# Reshaping a helical minibinder against a transcriptional regulator

The target is a transcriptional regulator, or possibly one domain of it: MSSPTEATIIRIEEDQTLRYLEGFKLVVDTLMENLIESDLVIFKMRFLEAGMTWEDVAEKLNKTTRYINSRRKVIAKRFIELKGY

The starting design is an 88-residue minibinder: MKKKEEKEEKEEKKVKKVMKKIDKALKEISKNSPKMSFSEIRDKGNKAFDEIVKEAGITSEDDLYDVKLDFVEKLHDVLSQILEERRQ

Predicted structure:
Amino acid sequence: MSSPTEATIIRIEEDQTLRYLEGFKLVVDTLMENLIESDLVIFKMRFLEAGMTWEDVAEKLNKTTRYINSRRKVIAKRFIELKGY
Amino acid sequence: MKKKEEKEEKEEKKVKKVMKKIDKALKEISKNSPKMSFSEIRDKGNKAFDEIVKEAGITSEDDLYDVKLDFVEKLHDVLSQILEERRQ
């Protein structure tokens, strides 16, 4: 059982972490609204489906690894540009 | 030419190696997380990422963005899971 001061500090850290995660979700939502459809499909497969590797994405979309490597760099650049908030 | 293809292959191998090391580091952090505050988890994750990228010598800005997105996604998954577990 925490002291009142310890309980307050724990609550502050949890709230800060929740705000951090909510900010991340906003960036992801904004990214998905701004990606062209083909890149959006790639992003969703890689990051929203469990167990998907970049190689899995290439195979399922019937694309070369070189094609997927090029598009993932574009997606990543857009994400990093948005995260600067 | 052939030298350009070899350079691209070397950079791709560096990126794959970095992503594997990041996976390993985040799994270790998750394993130790019951003893850590959220600030410690974030700081240790960020520090591990910076050290791994610096050691690998990745120079391409596009590759840095690529590994950064992968890291941030994984770190957020770890933090989200721990937050959910601690609030039960």
């Amino acid at each position: 059982m925490s002291s009142p001061t310890e309980a307050t500090i724990i609550r502050i850290e949890e709230d800060q972490t929740l705000r951090y995660l909510e900010g991340f979700k906003l960036v992801v939502d904004t990214l998905m609204e701004n990606l062209i459809e083909s890149d959006l499909v790639i992003f969703k497969m890689r990051f929203l489906e469990a167990g998907m590797t970049w190689e899995d994405v290439a195979e399922k979309l019937n694309k070369t690894t070189r094609y997927i490597n090029s598009r993932r760099k574009v997606i990543a650049k857009r994400f990093i540009e948005l995260k600067g908030y | 030419m052939k030298k350009k293809e070899e350079k691209e292959e070397k950079e791709e191998k560096k990126v794959k190696k970095v992503m594997k090391k990041i996976d390993k580091a985040l799994k270790e952090i998750s394993k130790n997380s019951p003893k850590m505050s959220f600030s410690e988890i974030r700081d240790k994750g960020n520090k591990a990422f910076d050290e791994i990228v610096k050691e690998a010598g990745i120079t391409s800005e596009d590759d840095l963005y690529d590994v950064k997105l992968d890291f941030v996604e994984k770190l957020h998954d770890v933090l989200s899971q721990i937050l959910e577990e601690r609030r039960q």

The binder's helix 3 makes most of the contacts, laying nonpolar side chains against target F24, F47 and F79 and acidic ones against target R46, R72 and K73. Helix 2 meets target E13, E14, T17 and Y20, while helix 1 forms salt bridges with target E55 and R66.

All structures and outcomes here come from computer predictions, with nothing measured. Each candidate is built from the best design so far, the incumbent, and replaces it only by improving on it.

## The target-facing side of helix 3

The first candidate, D70->S, replaces a binder aspartate that forms a salt bridge with target R46. The modelled interface deteriorates. Serine finds no stable partner, and contacts with target E55, R72 and F24 fade elsewhere. The charge pair probably helps seat the helix.

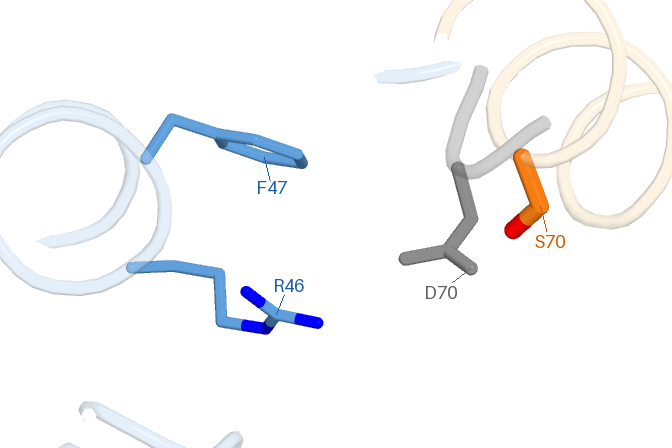
D70->S near target R46 and F47, with the old side chain gray, the new one orange and target residues blue. These views use one predicted model apiece and draw its polar contacts as dashes; some don't hold up in repeat predictions, and the text doesn't count them.

Binder L69 rests against target F47, A76 and F79. With L69->H, the modelled interface deteriorates sharply. No reliable pose emerges, perhaps because a polar ring fits poorly in this hydrophobic pocket.

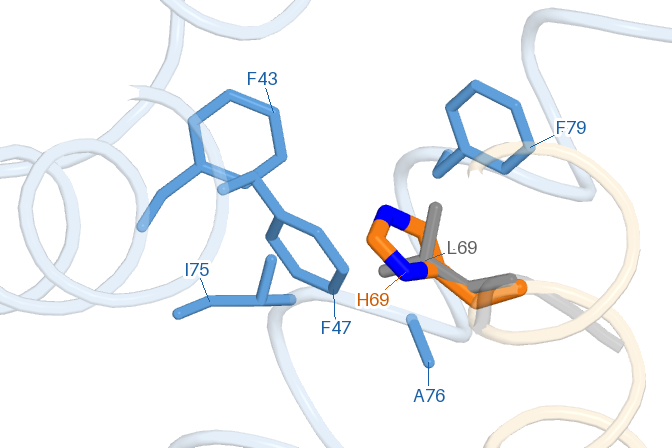
L69->H among target F47, A76 and F79, with the designs superimposed.

L83->R changes a binder leucine that lies against target E14 and L18. A large deterioration follows. The arginine still touches L18 and pairs with target D15, but the binder sits differently. The new salt bridge apparently cannot compensate for disturbing the leucine's fit.

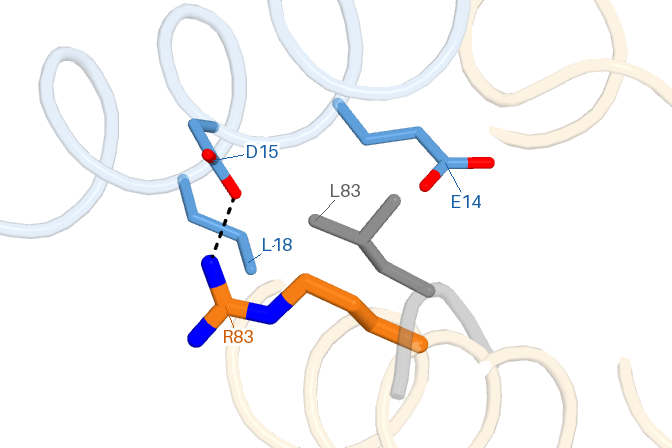
L83->R near target E14, D15 and L18, with the designs superimposed.

In H76->Y + R87->H, the binder's histidine originally touches target L21 and F24, and its arginine pairs with target E14. The modelled interface deteriorates. Tyrosine keeps both neighbours, but H87 only grazes E14. Binder D70 also loses its bridge to target R46, while packing appears at target Y85. Either substitution could be responsible.

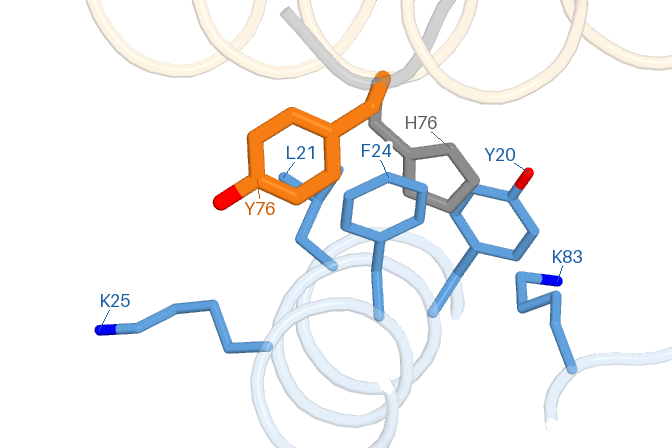
H76->Y beside target Y20, L21 and F24.

D66->S removes a binder carboxylate that lies against target R72 and forms a salt bridge with it. The modelled interface improves, making this the incumbent. Serine still touches R72, and binder D70 gains a bridge to that arginine and a hydrogen bond to target W54. Removing one of two nearby acids may let the other settle into a better position.

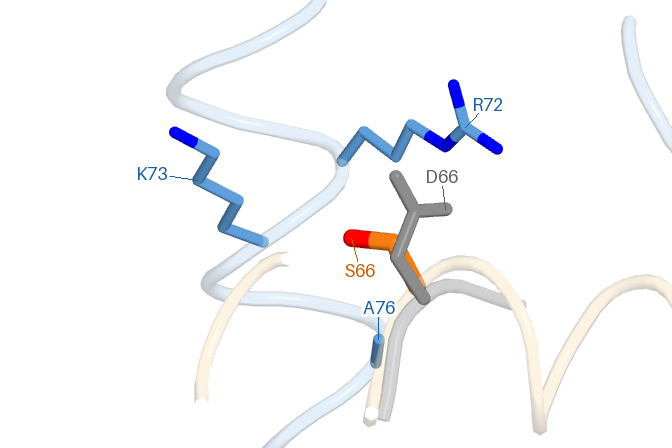
D66->S near target R72, K73 and A76.

## Helices 1 and 2

In the incumbent, binder E12 hydrogen-bonds to target N69. E12->D leaves the modelled interface essentially unchanged. The shorter acid hardly reaches N69, suggesting that the bond contributes little.

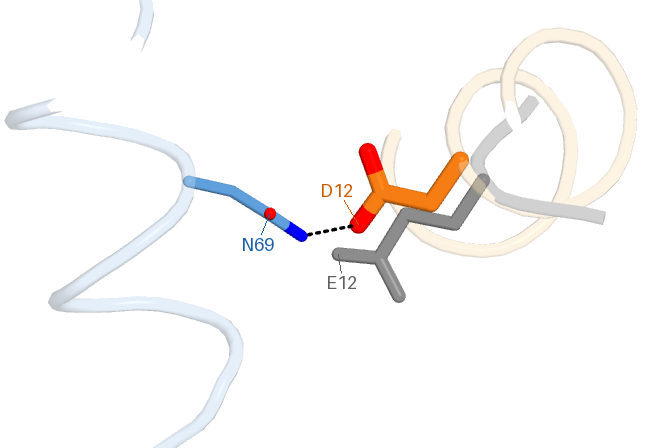
E12->D beside target N69.

R42->I alters a binder arginine that lies against target Y20. Here the modelled interface deteriorates severely. Isoleucine makes no lasting target contact, and packing gained elsewhere, at target E13 and K83, does not make up for it. The short, branched side chain probably lacks arginine's reach to the aromatic ring.

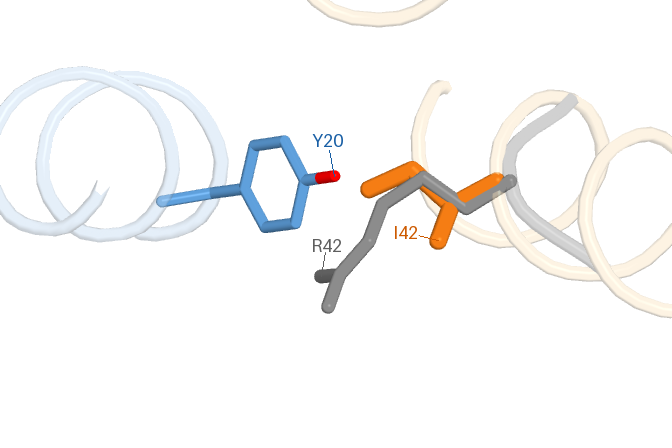
R42->I beside target Y20.

E12->S returns to the binder glutamate that hydrogen-bonds to target N69. The modelled interface holds steady, and the incumbent stays. Serine, like aspartate, only brushes N69, so neither length nor charge seems essential here in this design.

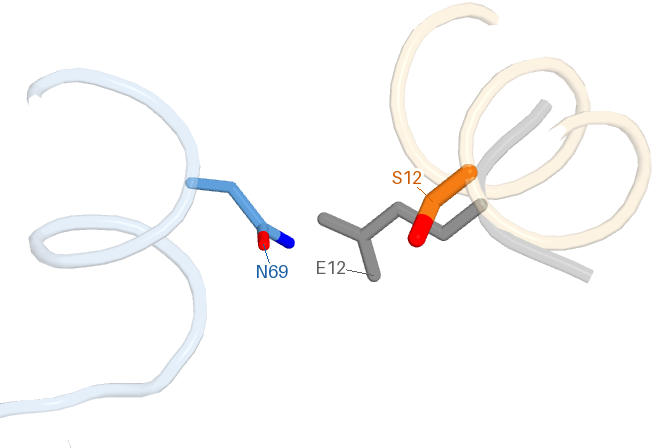
E12->S beside target N69.

## Along helix 3 to its tip

Y65->V + R87->D changes a binder tyrosine covering target A76, K77 and I80, along with the arginine paired with target E14. The modelled interface deteriorates greatly, leaving no trustworthy pose. Valine offers less surface and aspartate could repel E14, but their effects cannot be separated.

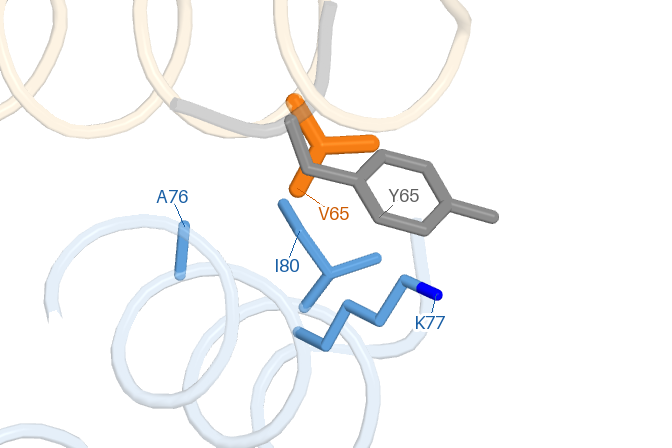
Y65->V near target A76, K77 and I80.

The next candidate is R87->W alone, at the binder position that both rests on and pairs with target E14. The result is a steep deterioration, and the binder cannot be placed with confidence. Tryptophan may be too bulky, and it offers no positive charge to this acidic corner.

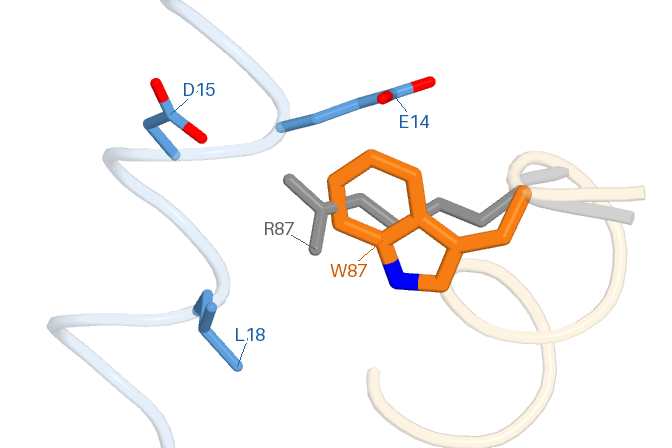
R87->W near target E14, D15 and L18, with the designs superimposed.

Binder D62 touches target K73, and binder H76 touches target L21 and F24. Under D62->W + H76->W, the modelled interface deteriorates drastically. With no dependable pose to inspect, crowding by either large ring is only a plausible explanation.

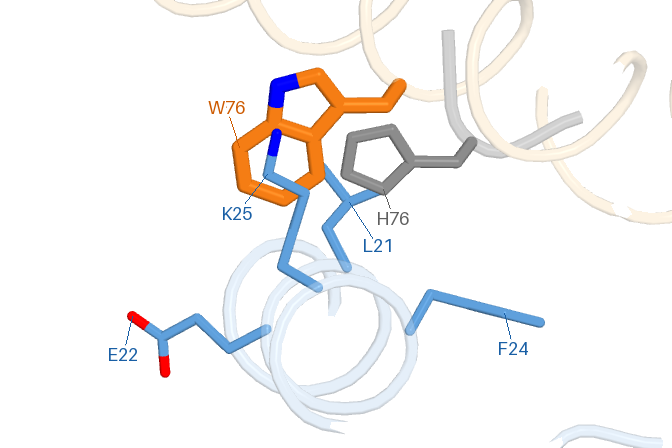
H76->W near target L21, F24 and K25.

L79->N swaps a binder leucine lying against target Y20 for an amide of similar size. The modelled interface deteriorates. Asparagine keeps the contact, so the likely cost is a more polar surface against the ring.

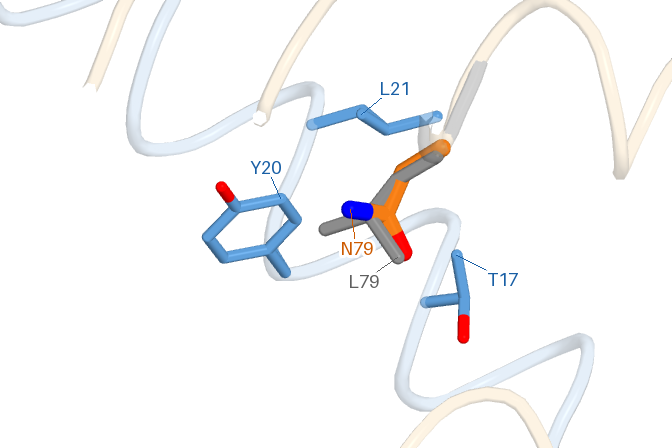
L79->N near target T17, Y20 and L21.

## Helix 1 and the middle of helix 3

K16->L replaces the binder lysine that forms a salt bridge with target E55. The modelled interface improves, and the substitution joins D66->S in the incumbent. Leucine rests on E55, and binder M19 now packs against target W54. Binder E12 presses closer to target N69 and gains a bridge to target R72 as binder D70 loses its own. A nonpolar side chain may let helix 1 sit more snugly.

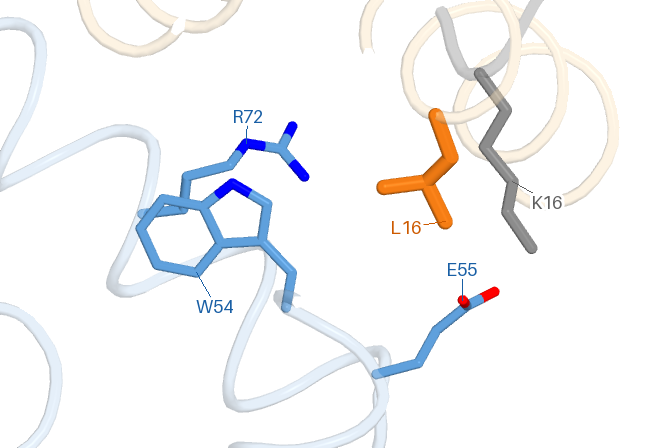
K16->L near target W54, E55 and R72.

Binder E12 now hydrogen-bonds to target N69 and pairs with target R72 and K73. Trying E12->D in this setting makes no appreciable difference to the modelled interface, so glutamate stays. Aspartate loses the hydrogen bond but retains both salt bridges and touches N69, which appears to be enough.

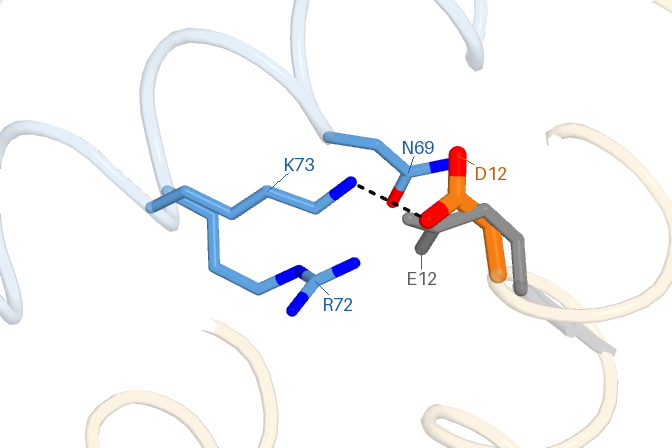
E12->D near target N69, R72 and K73.

Binder V72 sits against target F24 and F79. With V72->N, the modelled interface improves, giving a new incumbent. Asparagine keeps both neighbours and reaches target K83, while binder S39 gains a backbone hydrogen bond to target E13. Some contacts with target Y20 and L21 are lost. An amide may suit the boundary between aromatic rings and a lysine, though the contacts do not fully explain the gain.

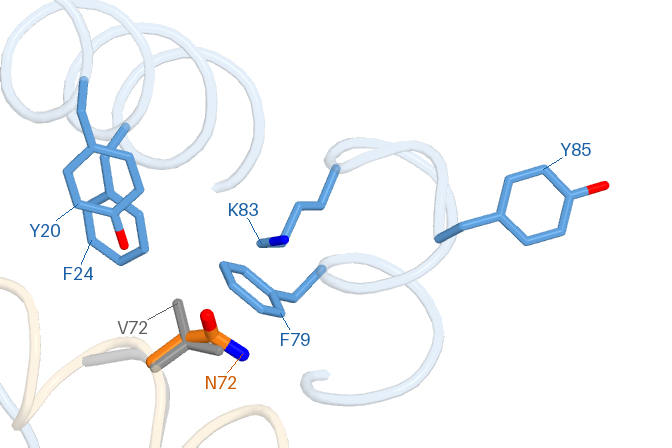
V72->N near target F24, F79 and K83.

M19->V shortens the binder side chain resting on target W54. The modelled interface deteriorates markedly. Valine scarcely reaches W54 or target R46, and binder E12 trades its bridge to target R72 for one to target R66. Methionine's length and flexibility are probably needed to reach the tryptophan.

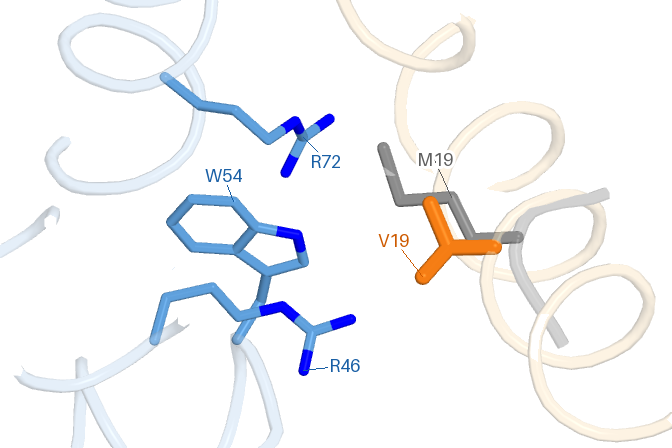
M19->V near target R46, W54 and R72.

E73->M + L75->E changes a binder glutamate set among target F24, F43 and F47, and a binder leucine that only skims target Y20. The modelled interface improves, and both substitutions are kept. Methionine retains all three phenylalanines and adds target V28, while E75 hydrogen-bonds to Y20. Elsewhere, packing grows at target L21 and Y85, and binder K74 no longer sits close to the like-charged target R46. Removing a charge from a hydrophobic pocket and giving a tyrosine a polar partner could both help, but neither is tested alone.

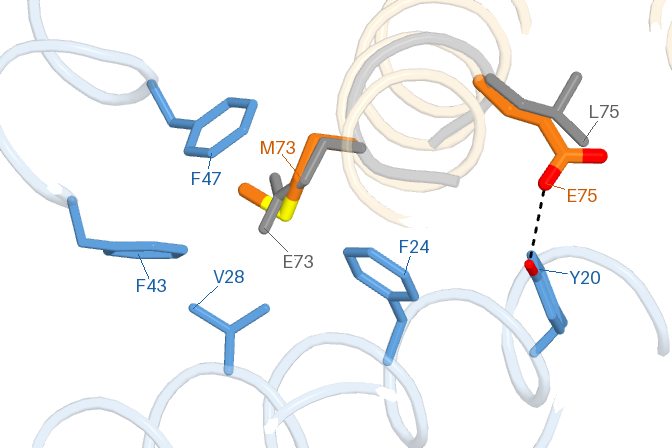
E73->M + L75->E near target Y20, F24, V28, F43 and F47.

## The whole interface

The best design carries K16->L + D66->S + V72->N + E73->M + L75->E. Its modelled interface is greatly improved over the start and is predicted with confidence.

Its sequence is: MKKKEEKEEKEEKKVLKVMKKIDKALKEISKNSPKMSFSEIRDKGNKAFDEIVKEAGITSEDDLYSVKLDFNMKEHDVLSQILEERRQ

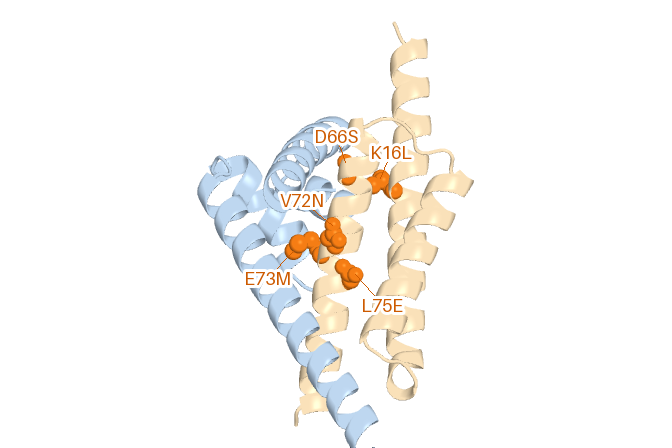
The final complex, with the target pale blue, the binder pale orange and side chains that differ from the start as orange spheres.

## What the target wants

The predictions favor nonpolar side chains along the target's hydrophobic face: binder L69 against target F47 and F79, binder L79 against target Y20 and L21, and binder L83 against target L18. Binder M73 fits this pattern, although its benefit is seen only together with E75. Polarity can suit the margin, as with binder N72 near target K83.

Reach also appears to matter. The models prefer long side chains at binder positions 19 and 42, for target W54 and Y20 respectively, and leucine over lysine at binder position 16.

Salt bridges need judging individually. The predictions favor keeping binder D70 for target R46, yet improve without the bridges at binder positions 16 and 66, and binder position 12 tolerates shorter side chains. Arginine is the safest choice tried at binder position 87, although it is not among the final model's contacts.

The substitutions to avoid, by these predictions, are polar or charged residues at binder positions 69, 79 and 83, short branched ones at 19 and 42, and tryptophan at 87. Larger rings at 62 or 76 and valine at 65 also warrant caution, though they are tested only in combination.